The target is the STAS-like domain-containing protein from Conexibacter, possibly a single domain of it.

Target sequence: MGVSTTHTTIRPADLFGPVLVGRDEAADLRRDVEQRVEAGERVVFDFSGVVALAPSFADELLAKLPPHALDGGKVAVEHLDRSSSGLVEMAISRRR

Starting nanobody, numbered sequentially along the chain: QVQLVESGGGLVQAGGSLRLSCAASGFTSSSLAIYWYRQAPGKEREWVAAIILISGITRYADSVKGRFTISRDNAKNTVYLQMNSLKPEDTAVYYCNVIVEDDDGEFYRYWGQGTQVTVSA

In silico complex, binder last:
Amino acid sequence: MGVSTTHTTIRPADLFGPVLVGRDEAADLRRDVEQRVEAGERVVFDFSGVVALAPSFADELLAKLPPHALDGGKVAVEHLDRSSSGLVEMAISRRR
Amino acid sequence: QVQLVESGGGLVQAGGSLRLSCAASGFTSSSLAIYWYRQAPGKEREWVAAIILISGITRYADSVKGRFTISRDNAKNTVYLQMNSLKPEDTAVYYCNVIVEDDDGEFYRYWGQGTQVTVSA
Repeated sequence: MGVSTTHTTIRPADLFGPVLVGRDEAADLRRDVEQRVEAGERVVFDFSGVVALAPSFADELLAKLPPHALDGGKVAVEHLDRSSSGLVEMAISRRR
Repeated sequence: QVQLVESGGGLVQAGGSLRLSCAASGFTSSSLAIYWYRQAPGKEREWVAAIILISGITRYADSVKGRFTISRDNAKNTVYLQMNSLKPEDTAVYYCNVIVEDDDGEFYRYWGQGTQVTVSA
């Protein structure tokens, strides 16, 4: 494991299965990601395998991240379908 | 409030099969999905299979794909986990849970008490 590998891919469906709900689970994951970002890591959320994403989960996991994490490119999102992307964008906009 | 009771656990030799049942007191329209989780000694609880109740979509963790099948019977209040080609590493307490949406749009899980599965070499 080299010092140059600061990129981590997290697949929420691997952790929680196909249905992403529950603010407690999202908050725990967000706190882990915040620690990684503060330590200089980049994190990619890969939403492959997700069948349903609750607005409250998206809010807790992504909208509550510090703006510099998302806007600064430290946290990226992949494989999020169009409707879920809209939920995420709406949740973020409500907090800014 | 939904109550869940798991059954069907036991001792089985490697390569064998078991069928677990998760009997619910009643699913409602706010019951979204049933999961099976497992927890082996000294390990974190992990999900293994899920079924979305309205659509019937099923998903499996990589470690059990092709060996485990989640299904729902016609009565709608029981979900099964058919476990085939069992391995010693499948030894765990198996829990079911249901995801429920409340009137405020918040989601929470109700958990059963668990059933022990032991797979001998």

Every structure and binding outcome here is a computed prediction, with no measurement behind it.

What happens with Y35W and R109Y together? In the binder's CDR1, Tyr35 lies along target residues Phe16 to Val19 and hydrogen-bonds to the backbone of Phe16 and Val19. In CDR3, Arg109 forms a salt bridge with the target's Glu25.

Result: Predicted affinity falls sharply, and the starting design remains the current lead. The variant cannot be placed reliably on the target. Tryptophan may be too bulky to reproduce the tyrosine's hydrogen bonds, but either edit could be responsible.

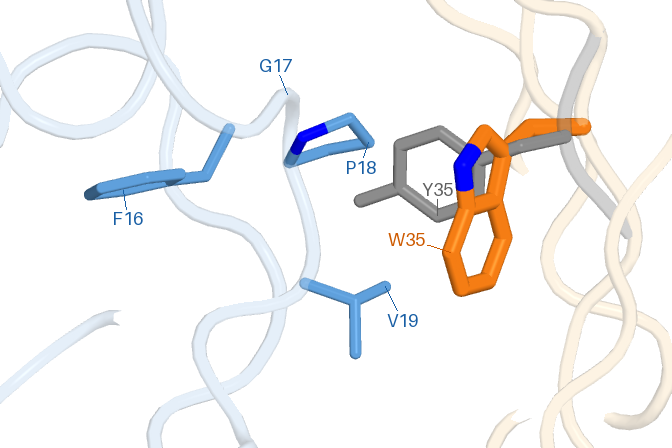
Y35W laid onto the earlier pose beside target Phe16 to Val19, with the old side chain gray, the new one orange and target residues blue. In every panel, a dashed line is a polar contact in that particular model; the text counts only contacts that most of the models share.

How does F107V fare? The binder's Phe107, in CDR3, rests against the target's Val21 and Ala54.

Result: The variant ranks worse. Val107 touches target Val21 and Gly22 but no longer Ala54, so it is probably too short to span this nonpolar patch.

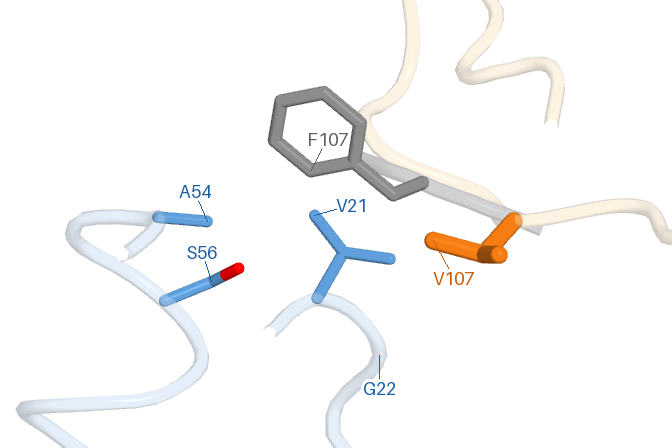
F107V with target Val21, Gly22, Ala54 and Ser56.

What about F107W, which replaces the same ring between target Val21 and Ala54?

Result: Computed binding goes up, and this becomes the current lead. Trp107 keeps both contacts and adds target Val19, Ala52 and Leu53. The broader ring likely buries more surface, enough to outweigh the loss of the salt bridge from binder Arg109 to target Glu25.

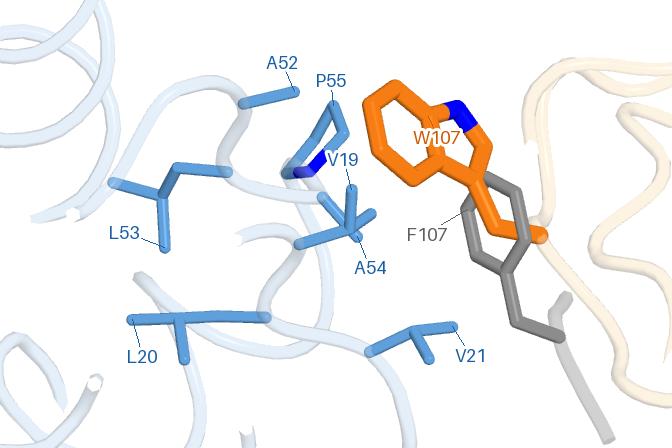
F107W with target Val19 to Val21 and Ala52 to Pro55.

What follows from L32Y with W107Y? The binder's Leu32, in CDR1, has no lasting target contact, while Trp107 covers target Val19, Val21 and Ala52 to Ala54.

Result: Predicted binding is stronger, and both edits are carried forward. Tyr32 reaches target Val19 and Ala52, while Tyr107 holds Val21, Ala52 and Ala54. Binder Glu106 gains a hydrogen bond to the backbone of target Ser56, and binder Ile52 leaves target Pro18. The tyrosines seem to share the patch that tryptophan covered, though neither can be credited alone.

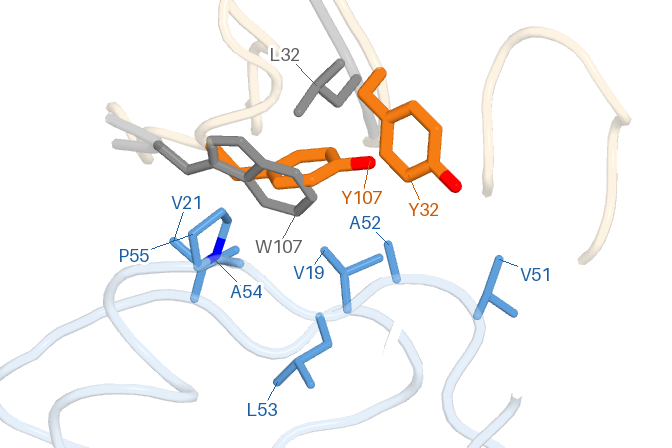
W107Y and L32Y with target Val19, Val21 and Val51 to Pro55.

How do Y32V, E106H and Y107V change things? The binder's tyrosines together cover target Val19, Val21, Ala52 and Ala54. Its Glu106, in CDR3, sits against target Pro55 and Ser56 and hydrogen-bonds to the serine's backbone and side chain.

Result: The design ranks far worse. Val32 only grazes target Val19, Val107 keeps just Val21, and His106 makes no stable contact. Binder Asp62 also comes near the like-charged target Asp14. Lost ring surface and lost hydrogen bonds probably both contribute.

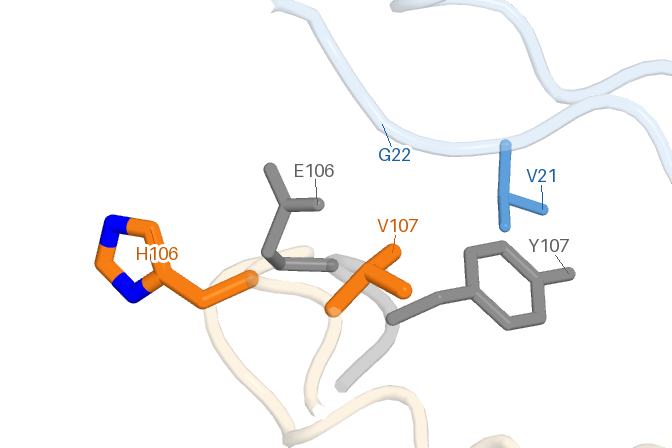
Y107V and E106H with target Val21 and Gly22, the old binder laid onto the new pose.

What do Y107Q and Y108F do in CDR3? Tyr107 bridges target Val21, Ala52 and Ala54, whereas its neighbor Tyr108 only brushes Val21.

Result: Computed binding goes down steeply, and the pose shifts. Gln107 turns toward target Gly22 and Arg23, hydrogen-bonding to the backbone of Val21 and Arg23, while Phe108 has no steady partner. Binder Tyr32 slides to target Val21 and Ala54, and framework Trp47 loses its backbone hydrogen bond to target Asp14. The new polar bonds apparently cannot replace a ring that helps seat the binder.

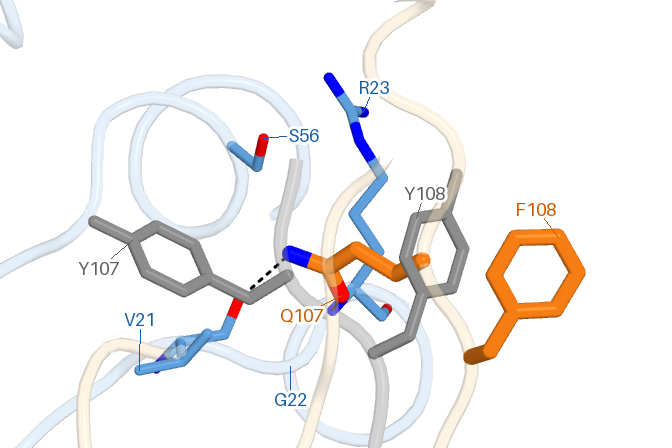
Y107Q and Y108F with target Val21 to Arg23 and Ser56, the old binder laid onto the new pose.

Where do Y32R, I99M and R109K take the design? Binder Tyr32 touches target Val19 and Ala52. In CDR3, Ile99 sits against target Val19 and Val21, which Arg109 only skims.

Result: Predicted binding is much weaker, with no dependable pose from which to read contacts. A charge at position 32 may suit the nonpolar patch poorly, but the edits cannot be separated.

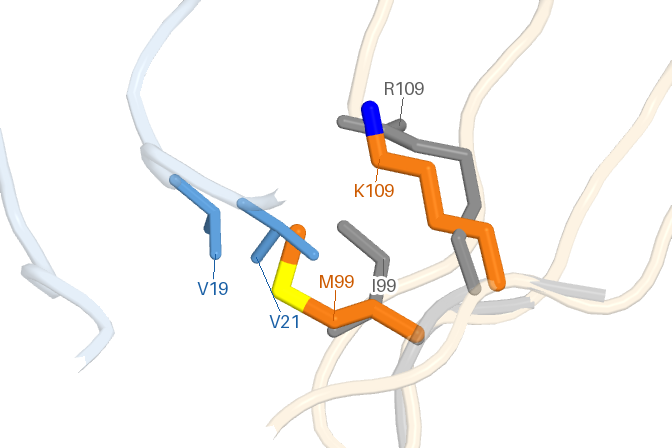
I99M and R109K laid onto the earlier pose, with target Val19 and Val21.

What comes of Y35V, I99L and E106M? Binder Tyr35 bonds to the target backbone at Phe16 and Val19, Ile99 meets target Val19 and Val21, and Glu106 bonds to target Ser56.

Result: This variant ranks far worse than the current lead, and its placement is uncertain. Valine and methionine cannot supply the old side chains' hydrogen bonds, which is a plausible cause.

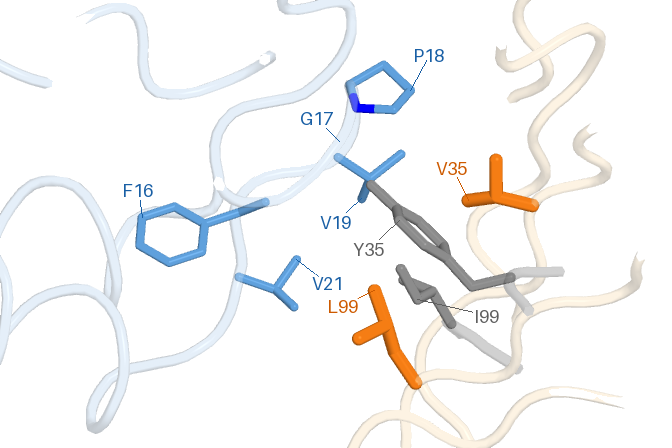
Y35V and I99L with target Phe16 to Val19 and Val21.

How does the pair Y35F and R59F compare? Besides making its backbone hydrogen bonds, binder Tyr35 lies against target Gly17, Pro18 and Val19. Arg59, in CDR2, touches target Pro18.

Result: Predicted affinity is about unchanged, and the edits are not kept. Phe35 retains target Pro18 and Val19 without the hydrogen bonds, Phe59 touches Pro18 and Val51, and binder Ile99 loses Val19. Either the ring at 35 matters more than its hydroxyl, or Phe59 makes up for the loss.

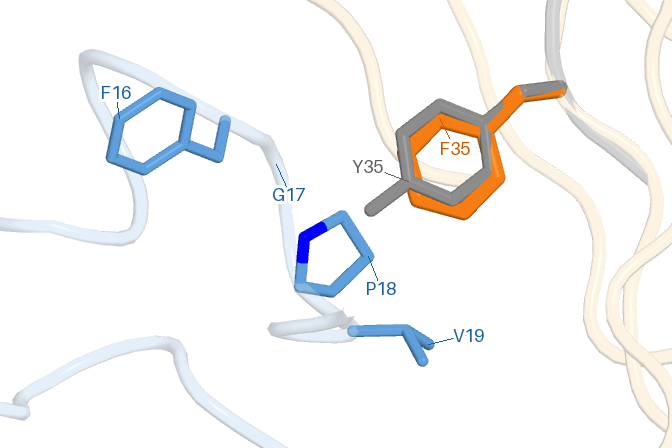
Y35F with target Phe16 to Val19.

What is the effect of Y108H with R109Y? Both binder residues, Tyr108 and Arg109, make only glancing contact with target Val21, and Arg109 also skims Val19.

Result: Computed binding goes down a long way. Tyr109 settles against target Val21, His108 has no lasting contact, and binder Tyr107 loses target Ala52. These small changes hardly explain so large a drop, though the shape of CDR3 may be disturbed.

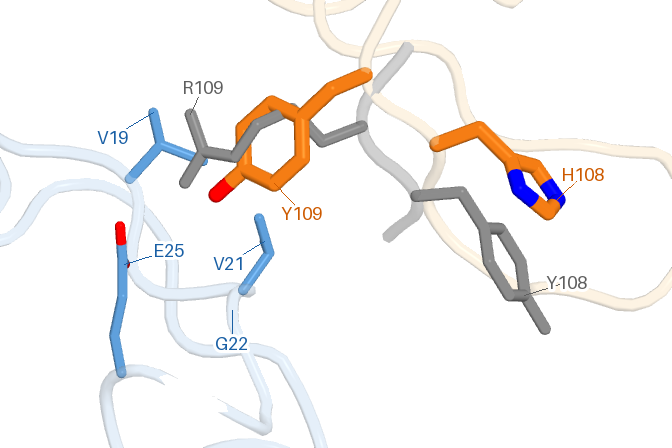
R109Y and Y108H with target Val19, Val21, Gly22 and Glu25.

What if CDR2 takes A50F, I52L and R59M? The binder's Ala50 and Arg59 touch target Pro18, and its Ile52 touches target Val51.

Result: Predicted affinity falls greatly. Phe50 meets target Pro18 and Val19, and Met59 keeps Pro18, but Leu52 disengages and binder Ile99 loses Val19. A large ring in place of alanine may crowd the interface, although it is not tested alone.

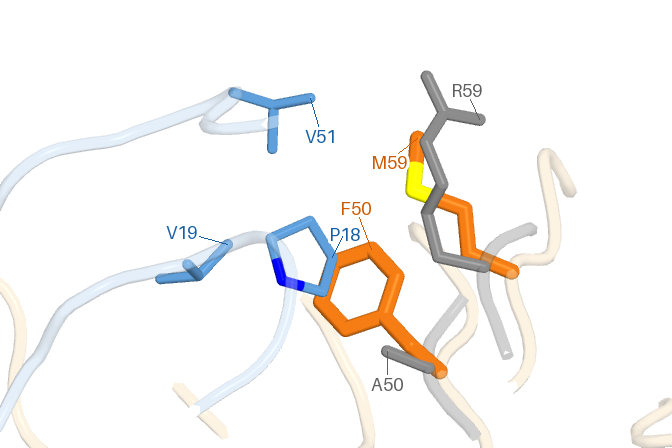
A50F and R59M with target Pro18, Val19 and Val51.

How does E106K do by itself? Binder Glu106 lies against target Pro55 and hydrogen-bonds to Ser56.

Result: It ranks far worse. Lys106 finds no stable partner, and binder Tyr107 loses target Ala52. Binder Asp62 nears target Asp14, while Trp47 gains a backbone hydrogen bond to target Ala13. Lysine's charged amine cannot accept hydrogen bonds as a carboxylate does, which probably releases this part of CDR3.

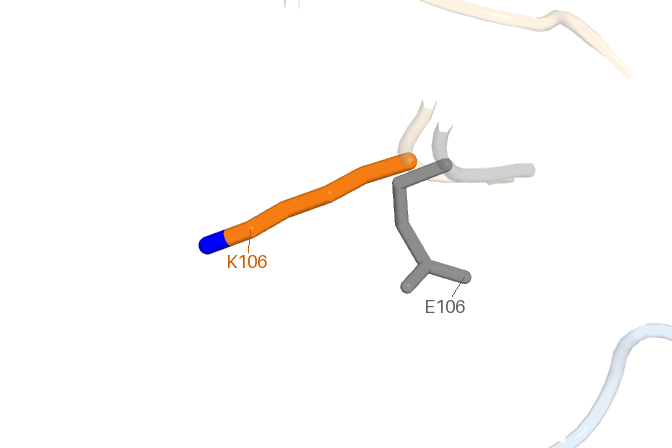
E106K, the old binder laid onto the new pose, with no target residue close enough to draw.

And E106Q with Y108H? These replace the binder's glutamate at target Pro55 and Ser56, and the tyrosine that brushes target Val21.

Result: Predicted binding is far weaker. Neither new residue holds a contact, binder Ile99 loses target Val21, and Tyr107 loses target Ala52. Binder Asp62 again approaches target Asp14. Glutamine is close to glutamate in shape, so the negative charge may matter, though the second edit clouds that inference.

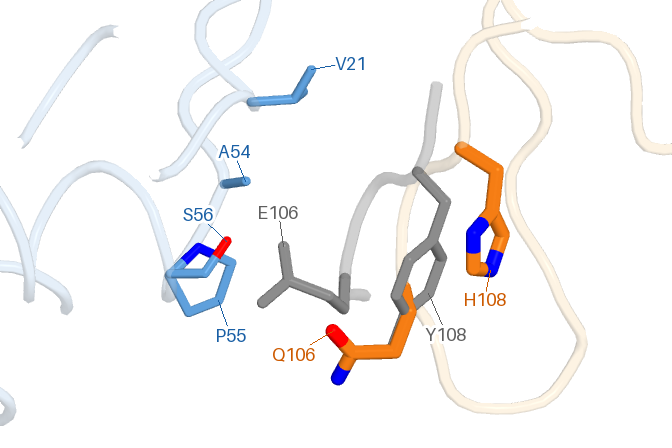
E106Q and Y108H with target Val21 and Ala54 to Ser56.

What does S30G do? The binder's Ser30, in CDR1, has no regular contact with the target.

Result: Computed binding stays about level, and the current lead is retained. Gly30 makes no lasting contact either, suggesting that this side chain contributes little.

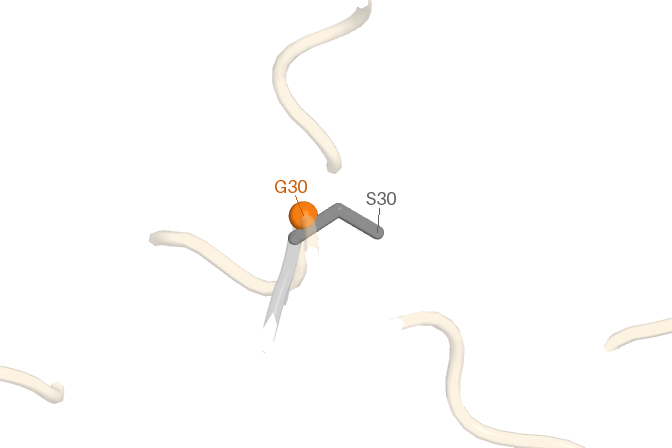
S30G, with no target residue close enough to draw.

What happens with E106R? The edit replaces the binder's carboxylate beside target Pro55 and Ser56 with a long, positive side chain.

Result: Predicted affinity falls steeply. Arg106 does not engage the target, binder Tyr107 loses target Ala52, and binder Asp62 sits near target Asp14. Together with the lysine variant, this suggests that the site around target Ser56 prefers an acidic hydrogen-bond acceptor.

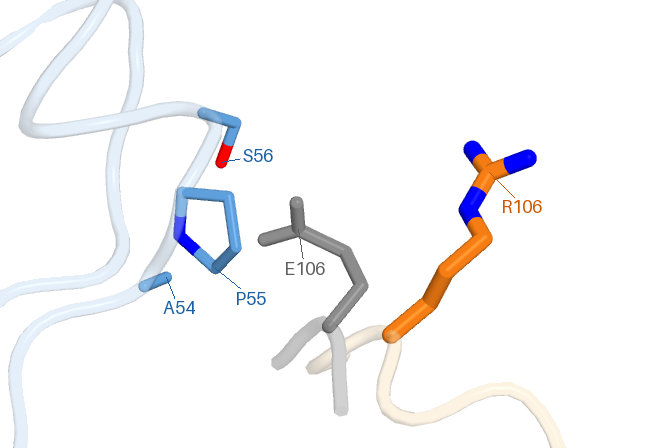
E106R with target Ala54, Pro55 and Ser56.

How do Y32L and R109H fare? Binder Tyr32 contacts target Val19 and Ala52, while Arg109 lightly touches target Val19 and Val21.

Result: The pair ranks much worse. Leu32 keeps Val19 but not Ala52, His109 leans on Val21, and binder Asp62 draws close to target Asp14. Leucine may lack the reach to bridge the two target loops, though the loss of arginine could also count.

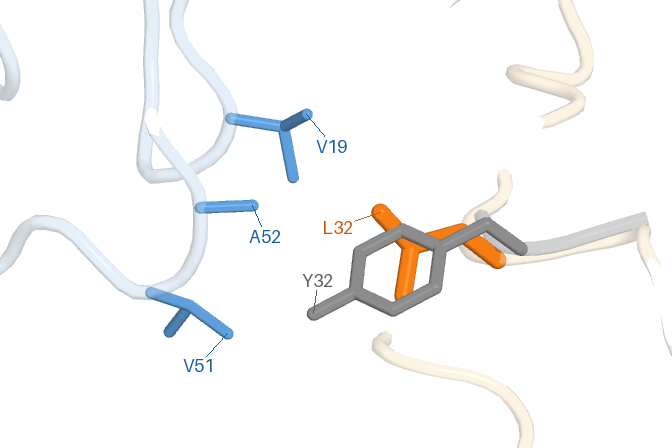
Y32L with target Val19, Val51 and Ala52.

What follows from I34V, T58I and I99V? The binder's Ile34 in CDR1 and Thr58 in CDR2 have no persistent target contact, while Ile99 rests against target Val19 and Val21.

Result: Predicted affinity rises, and all three edits enter the current lead. Val34 and Ile58 stay out of contact, and Val99 only grazes the target's valines. Binder Arg109 gains a hydrogen bond to the backbone of target Val19, while Ile52 loses target Val51. The shorter residue at 99 may give the arginine room, but indirect effects of the other edits are also possible.

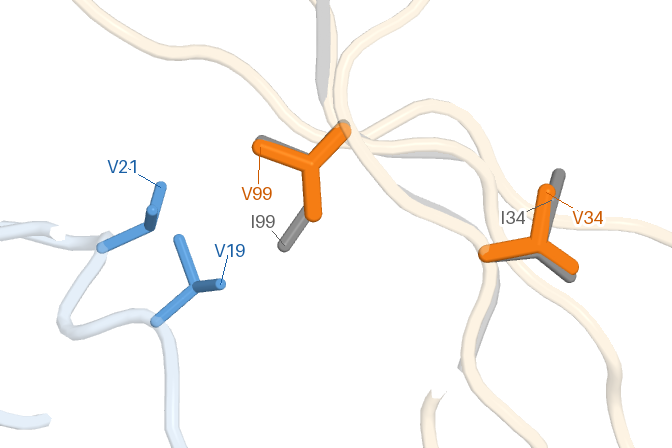
I99V and I34V with target Val19 and Val21.

What comes of Y32H, Y35R and A50F? Binder Tyr32 covers target Val19 and Ala52, Tyr35 bonds to the backbone of target Phe16 and Val19, and Ala50 touches target Pro18.

Result: Computed binding goes down sharply, and no reliable pose emerges. Added charge and bulk around target Pro18 may spoil a close fit, but there are no contacts to confirm it.

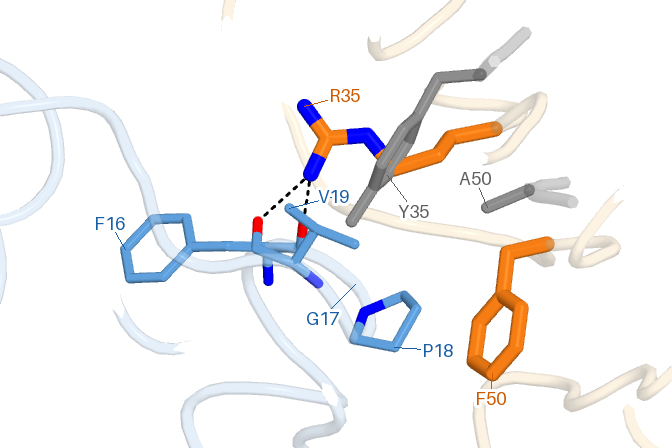
Y35R and A50F with target Phe16 to Val19.

The best design overall carries L32Y, I34V, T58I, I99V and F107Y. It ranks far better than the start, and its interface is predicted with confidence.

Final sequence: QVQLVESGGGLVQAGGSLRLSCAASGFTSSSYAVYWYRQAPGKEREWVAAIILISGIIRYADSVKGRFTISRDNAKNTVYLQMNSLKPEDTAVYYCNVVVEDDDGEYYRYWGQGTQVTVSA

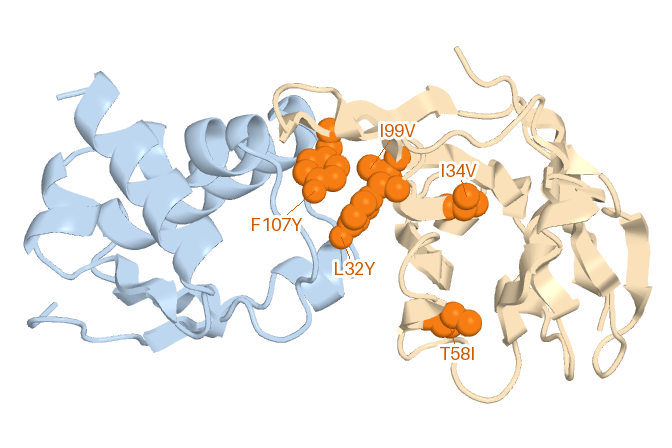
The whole final complex, with the target pale blue, the binder pale orange and the side chains that differ from the start as orange spheres.

The predictions favor a binder that covers the target's nonpolar loops with aromatic rings and hydrogen-bonds to its exposed backbone. Tyrosines at binder positions 32 and 107 together span target Val19, Val21, Ala52 and Ala54. At 107, tryptophan also ranks above phenylalanine, and valine below it. Position 106 favors glutamate, which bonds to target Ser56. Position 35 favors tyrosine along target Phe16 to Val19, with phenylalanine tolerated at least alongside R59F.

Around these, binder Trp47, Ala50 and Arg59 surround target Pro18, and Ile57 meets target Val51, although Trp47 and Ile57 are never varied. Binder Arg109, in a design with the smaller Val99, reaches the backbone of target Val19, while its original salt bridge appears dispensable.

The predictions argue most directly against a positive charge at binder position 106 and a small side chain at 107. With less certainty, because the edits come in combinations, they also disfavor neutral residues at 106, glutamine at 107, a bulky ring at 50, tryptophan, valine or arginine at 35, and replacing Tyr32, Tyr108 or Arg109.